The target was a DUF6527 family protein from Bacteroidota, or possibly one domain of it. The binding site combined strands and loops, with exposed backbone and hydrophobic side chains lying among charged ones.

Target sequence: MKNERFVTTFVEYMPKEIDDMVLYISMENKICIHLCACGCKEKVVTRLSPKDWNLFYDGKELTMFPSIGNWNFKCRSHYWIRKNMFVFIPEEKKKKKRFFFW

Starting sequence of the 88-residue minibinder: NEYIEEEGFEVLVAPFTKDSYLISVEVELKDEDEDEEELIEKLKRIVKEVAKRKGLDNNYKLERTRVNYHENGEIKTLLLIAEFEKEQ

The predicted pose of the binder on its target:
Amino acid sequence: MKNERFVTTFVEYMPKEIDDMVLYISMENKICIHLCACGCKEKVVTRLSPKDWNLFYDGKELTMFPSIGNWNFKCRSHYWIRKNMFVFIPEEKKKKKRFFFW
Amino acid sequence: NEYIEEEGFEVLVAPFTKDSYLISVEVELKDEDEDEEELIEKLKRIVKEVAKRKGLDNNYKLERTRVNYHENGEIKTLLLIAEFEKEQ
């Protein structure tokens, strides 16, 4: 699942049922939604704006910036979206979650 | 979609499904002693006020709130998302 490529679909309105490994984009409403990359089926909503997430779409593959943190989910997933793939960031190795005591 | 200012926050109102709206607000988290629970409760109140100003409290009700984060270098941002669903 985390090594597979999701598909991108452009919609006006989000469907009531969100399919796994599909990233839905509403350009009109500047919102994206997908099911958490970890497989927990939790919905992840990302706003598209200069202050939230930016996307790069070359007509085939989607990349988003910055990362997505789901630290309020039980899975506590943290990942990038790179070229239609979810790229996980290990929790224990993330510098932002560790304070340097010095 | 539409941005509304409430108490100094920029709040987004956007259609979501055919029967729902998202009302959302983001805030940059300070890395000091910030009480996230108190902040979340404040943001929940703010999104409810925006829903009222948009007239959504007549035909829609708050079904759920979500919190997500994004991180850019050392800047961590909390996004509070409220879904208002049309009453049947």
């Amino acid at each position: 699942m985390k090594n597979e490529r999701f598909v991108t679909t452009f919609v006006e309105y989000m469907p009531k049922e969100i399919d796994d490994m599909v990233l839905y984009i509403s350009m009109e409403n500047k919102i994206c939604i997908h099911l958490c990359a970890c497989g927990c089926k939790e919905k992840v909503v990302t706003r598209l704006s200069p202050k939230d997430w930016n996307l790069f779409y070359d007509g085939k593959e989607l990349t988003m910036f910055p990362s997505i943190g789901n630290w309020n989910f039980k899975c506590r997933s943290h990942y990038w979206i790179r070229k239609n793939m979810f790229v996980f960031i290990p929790e224990e190795k993330k510098k932002k979650k560790r304070f340097f005591f010095w | 979609n539409e941005y509304i200012e409430e108490e100094g926050f920029e709040v987004l109102v956007a259609p979501f499904t055919k029967d729902s709206y998202l009302i959302s607000v983001e805030v940059e988290l300070k890395d000091e002693d910030e009480d996230e629970e108190e902040l979340i409760e404040k943001l929940k109140r703010i999104v409810k006020e925006v829903a009222k100003r948009k007239g959504l409290d007549n035909n829609y009700k708050l079904e759920r709130t979500r919190v997500n984060y994004h991180e850019n270098g050392e800047i961590k941002t909390l996004l509070l998302i409220a879904e208002f669903e049309k009453e049947q």

Every structure and every effect on binding here was computed, not measured.

The starting binder met the target mainly through its strands. Its F16 paired backbones with target M14, its S24 hydrogen-bonded to target R47, and its fourth strand ran past target P66, G69 and W71. Each round mutated the running best, initially this design.

The first round combined P15D, F16I, D19Y and G73D, and the prediction was greatly impaired binding. Binder P15 had rested on target Y13 and N29, F16 on target M14 and I33, and D19 had formed a salt bridge with target K16; G73 had no steady contact. The variant had no reliable pose, so the loss could not be traced to any one mutation.

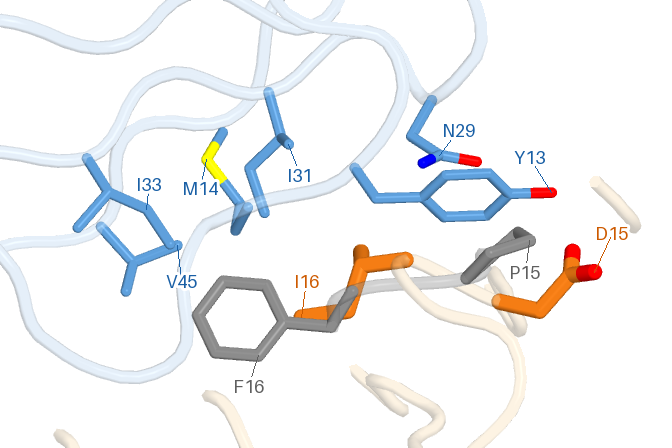
F16I and P15D near target Y13, M14, N29 and I33, with old side chains gray, new ones orange and target residues blue. These views use one predicted model apiece and draw its polar contacts as dashes; the text counts only contacts that most of the models share.

Next, N68G, Y69H, H70L and E71V together made for a better predicted binder, which became the running best. Binder G68 only grazed the target, as the asparagine had, and H69 kept the backbone pairing with target G69. L70 gave up the histidine's hydrogen bond to target D52 but still packed on D52, W53 and P66. V71 lay against target W71 and H78 and gained backbone bonding to S67. Hydrophobic packing and better strand pairing plausibly helped, though the credit belonged to the group.

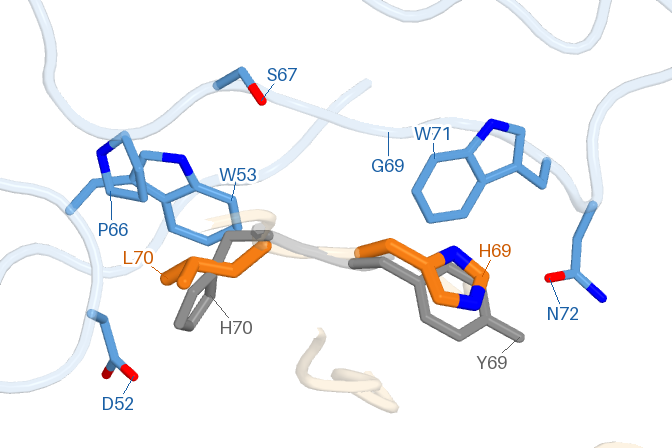
Y69H and H70L beside target D52, W53, P66, G69 and W71.

When K18P was introduced, binding was expected to weaken sharply. Both residues packed on target Y13, so the contacts did not explain it. Proline may have strained this binder loop by restricting its backbone.

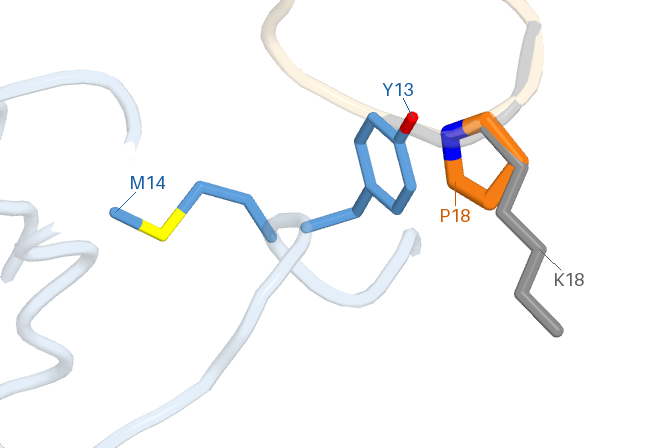
K18P next to target Y13 and M14.

Carrying T17D, L22V, G68S and N72F, the binder was probably far weaker than the running best. Binder T17 had packed on target M14, L22 on target I31, and N72 on target F65 and P66, while G68 was hardly in contact. No dependable pose remained to show which change mattered.

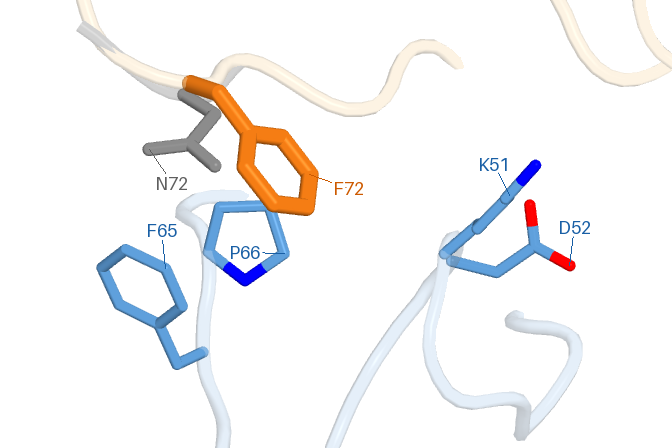
N72F with target K51, D52, F65 and P66.

The following round tested V71M, and predicted binding worsened greatly. Methionine still touched target W71, but lost the packing on H78 and the backbone bonding to S67. Valine, branched at its beta carbon, favors strand geometry and probably fitted this spot better than a long, flexible chain.

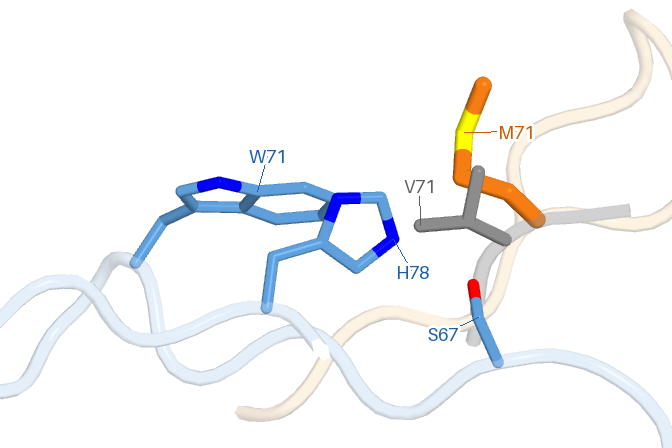
V71M among target S67, W71 and H78.

As a result of S24G, much of the computed affinity was lost. Binder S24 had hydrogen-bonded to target R47 through both side chain and backbone, and the variant could not be placed with confidence. Glycine removed the hydroxyl and may also have loosened the strand.

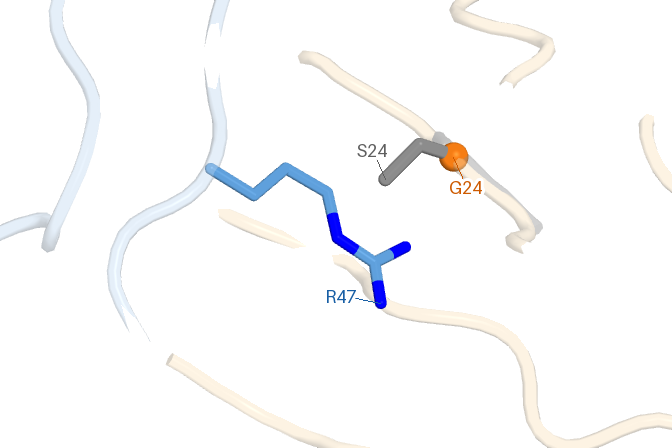
S24G beside target R47, with the variant laid onto the earlier design's pose.

For E85L, the prediction was severely impaired binding. Binder E85 had only brushed target K16, and leucine made no steady contact; elsewhere, binder N72 came off target F65. Such small changes hardly accounted for the result, although a longer-range attraction to the lysine might have been lost.

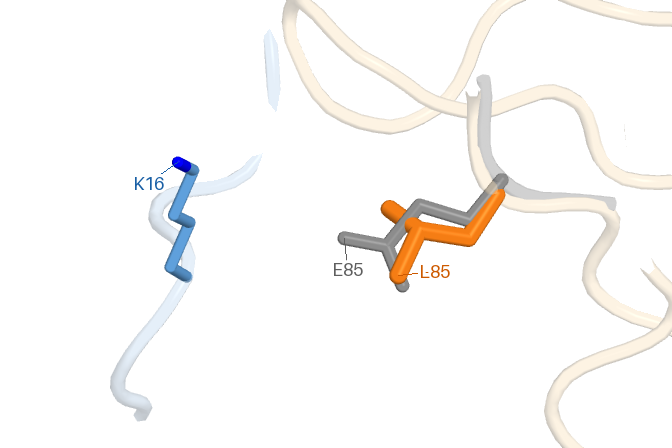
E85L near target K16.

Together, F16A, E26Y, E36R and V67L made for a much worse binder in the model. Binder A16 kept the backbone pairing with target M14 but lost the ring's packing on M14, I31 and I33. Y26 traded a salt bridge with target R47 for contacts with K51 and D52, while R36 and L67 had no steady partner. The pose shifted, and binder N72 left target F65 and P66. Stripping the hydrophobic patch was a likely contributor, but was not tested alone.

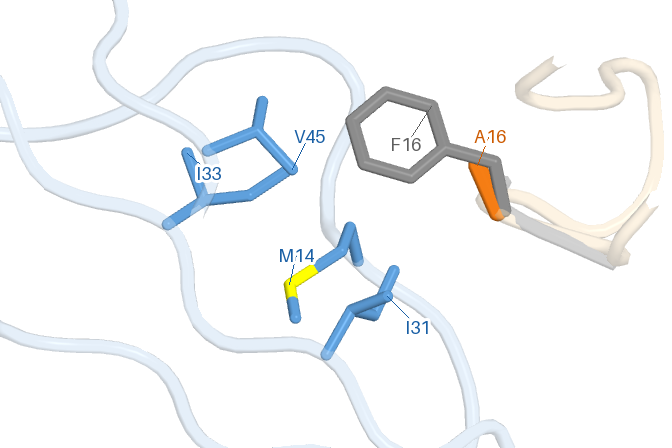
F16A against target M14, I31, I33 and V45.

With A14M, P15V, E26L and R66I introduced, binding was expected to fall steeply. Binder A14 had been marginal, but P15 had packed on target Y13 and N29, E26 had paired with target R47, and R66 had lain against target K43. Without a credible pose, their effects could not be separated.

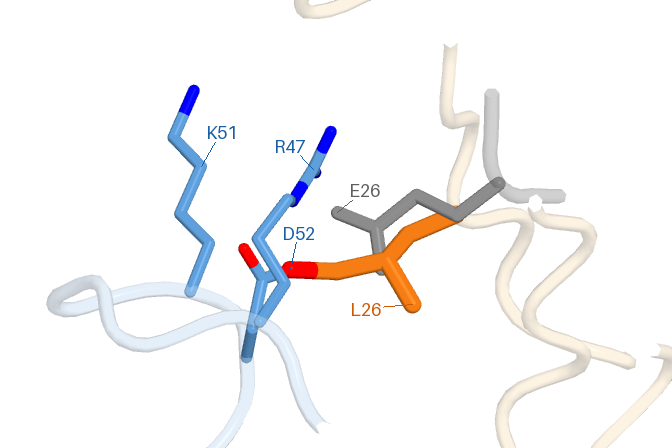
E26L near target R47, K51 and D52.

Carrying S24E, the design was probably a much weaker binder than the running best. Glutamate did form a salt bridge with target R47, but the serine's hydrogen bonds disappeared, as did binder L79's packing on that arginine. Taken with the glycine result, this suggested that the position needed a small hydroxyl side chain more than a complementary charge.

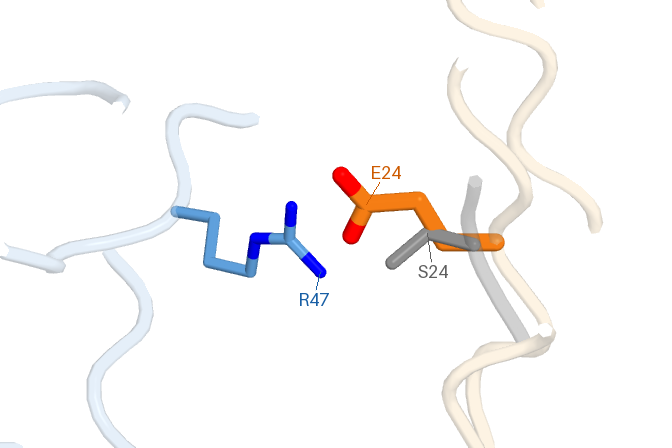
S24E facing target R47.

Then came R66E, and modelled binding improved, so it was carried forward. The arginine had put a positive charge close to target K43. Glutamate instead packed on target V44 and V45 and hydrogen-bonded to the V45 backbone. Binder L22 also reached target V45, and E26 bridged to target K51, although V71 lost a backbone bond to target S67. Relief of repulsion and the new backbone anchor probably both contributed.

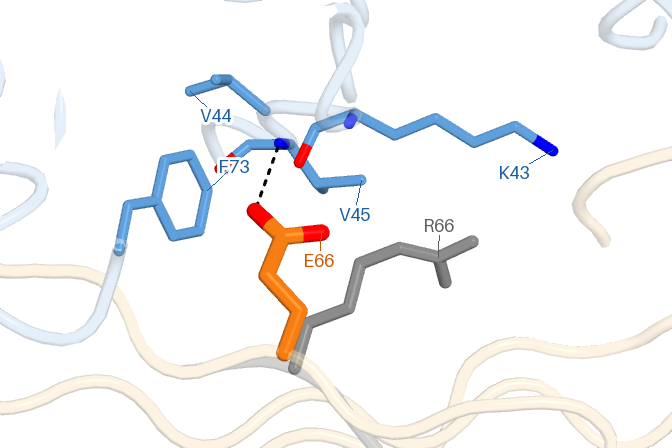
R66E alongside target K43, V44 and V45.

As a result of L79N, predicted affinity dropped heavily. Binder L79 had packed on target R47 and W53, which asparagine scarcely reached, and the salt bridge from E26 to target K51 also went. A tryptophan ring and the aliphatic stem of an arginine evidently preferred a nonpolar neighbor.

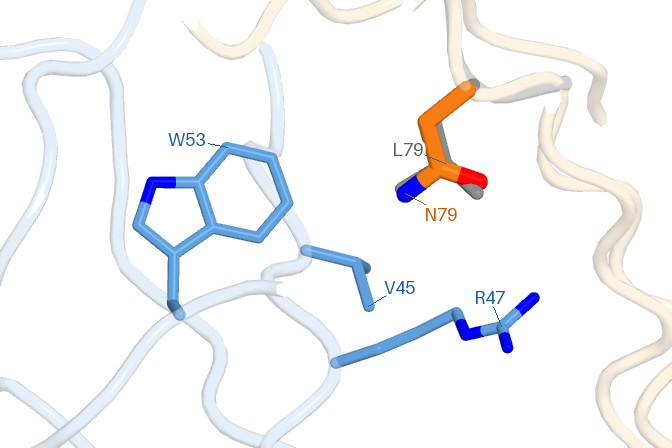
L79N with target V45, R47 and W53.

The prediction for K18S, V25T, E26Y and I81L was essentially unaltered binding, and the running best stayed. Binder S18 still packed on target Y13, T25 remained peripheral, and L81 touched target R47 as well as V45. Y26 lost the salt bridge to target K51 but also removed a negative charge near D52. These positions seemed tolerant, though gains and losses may have cancelled.

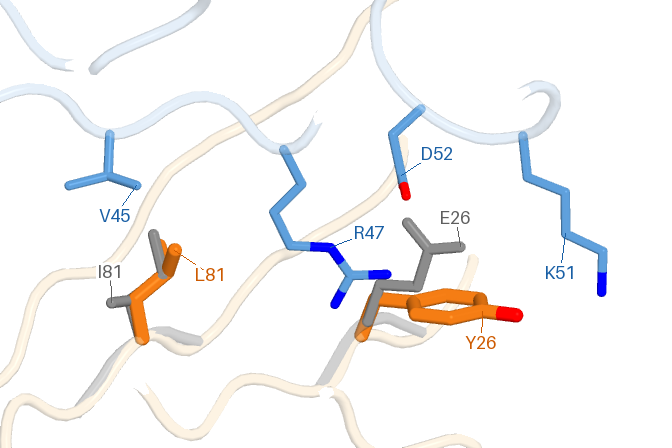
E26Y and I81L around target V45, R47, K51 and D52.

E66S made for a worse predicted binder. Serine had no steady contact, apparently being too short to reach target V44 and V45. Since it carried no positive charge either, the glutamate seemed to offer more than relief from repulsion.

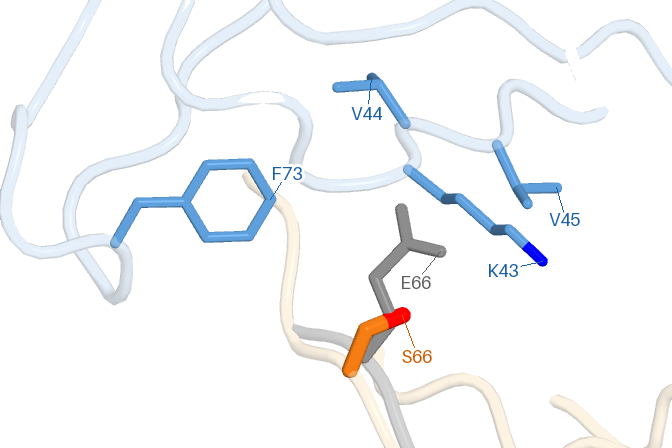
E66S near target K43, V44 and V45.

When G68N restored the starting residue, binding was expected to weaken. Asparagine gained a hydrogen bond to the backbone of target V45, but binder E66 lost its packing on target V44, and E26 its bridge to target K51. Glycine may have served by leaving room for its neighbors.

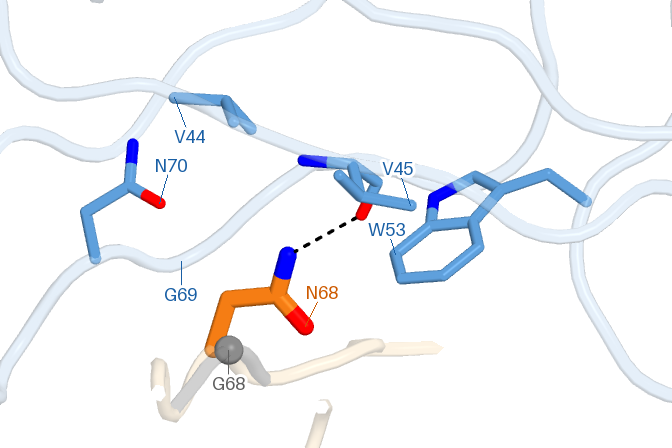
G68N among target V44, V45, W53 and G69.

Carrying L12K, E66K, L70K and L79F, the binder was probably far weaker than the running best. Binder K12 brought a like charge up to target R47, K66 exchanged the contacts with target V44 and V45 for a salt bridge to E42, and F79 packed on target W53 but not R47. K70 kept its packing and added a salt bridge to target D52. The new ion pairs apparently could not offset the losses.

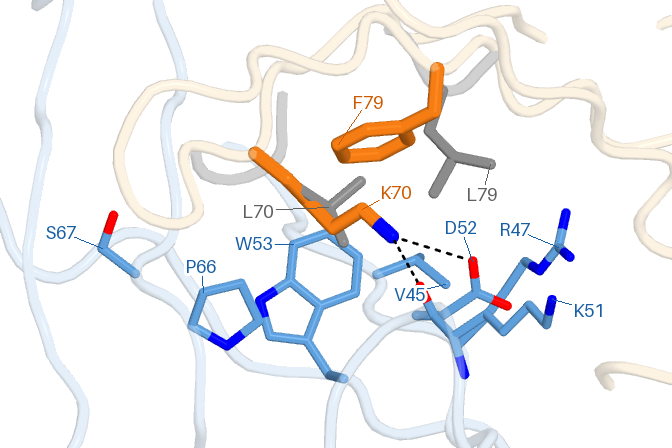
L70K and L79F near target R47, D52, W53 and P66.

Another round combined L12I, L79F, I81V and E85M, and computed binding worsened. Binder I12 still packed on target R47 and V81 on target V45, F79 touched target V45 as well as R47 and W53, and M85 made no steady contact. The contacts offered no clear reason for the decline.

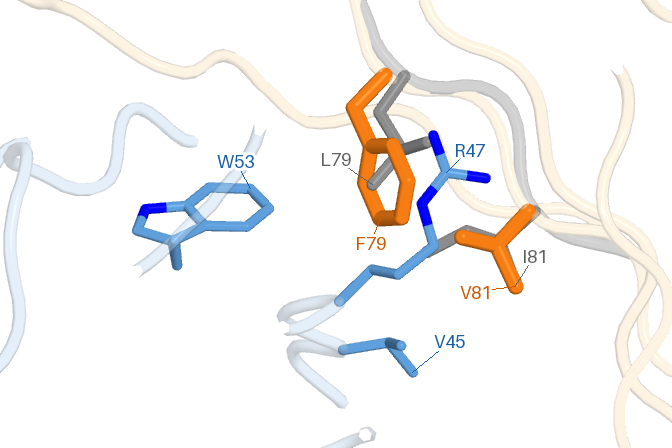
L79F and I81V against target V45, R47 and W53.

As a result of L70I, predicted affinity was gained, and the mutation was kept. Isoleucine packed on the same target residues as leucine: D52, W53 and P66. The difference appeared next door, where binder V71 recovered its backbone bonding to target S67 and its packing on H78. Beta branching probably held the strand in a better shape for pairing.

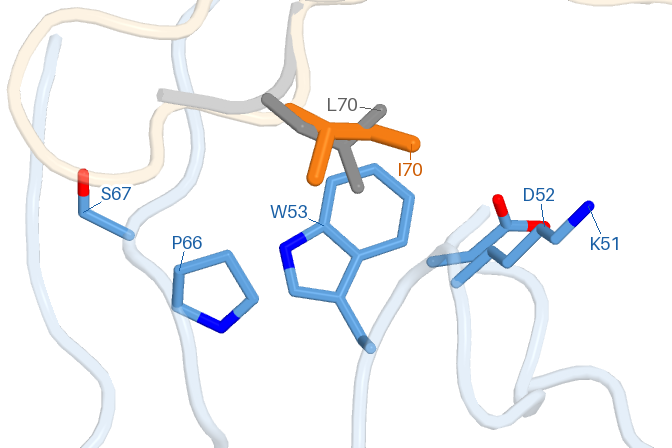
L70I beside target D52, W53, P66 and S67.

That variant was the best overall, with a confidently modelled interface and far better predicted binding than the start. It carried R66E, N68G, Y69H, H70I and E71V, all in the fourth strand.

Final sequence: NEYIEEEGFEVLVAPFTKDSYLISVEVELKDEDEDEEELIEKLKRIVKEVAKRKGLDNNYKLERTEVGHIVNGEIKTLLLIAEFEKEQ

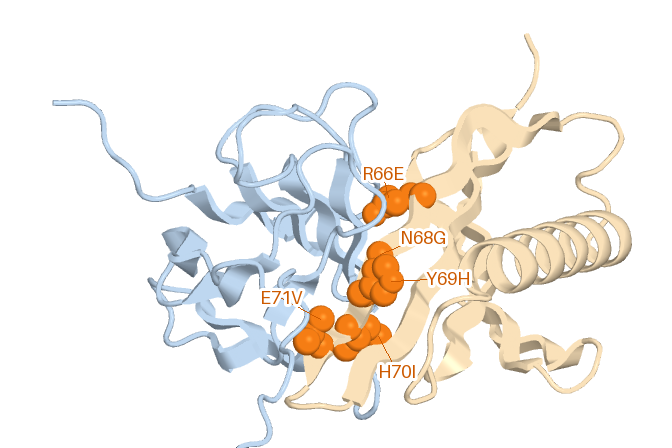
The final complex, with the target pale blue, the binder pale orange and side chains that differ from the start as orange spheres.

For this target, the predictions favored a binder strand paired with target S67 and G69, with beta-branched hydrophobic residues at binder positions 70 and 71 covering target W53, P66, W71 and H78. They favored glutamate at binder 66, reaching the target V45 backbone, and glycine at 68. Around target R47, they preferred serine at binder 24 and leucine at 79. Binder F16 also carried the modelled interface, its ring on target M14, I31, I33 and V45, though it was only ever changed in combination.

The predictions disfavored proline at binder 18, glycine or glutamate at 24, a positive or short side chain at 66, asparagine at 68 or 79, methionine at 71 and leucine at 85. A new salt bridge was generally a poor trade when it cost packing or backbone hydrogen bonds.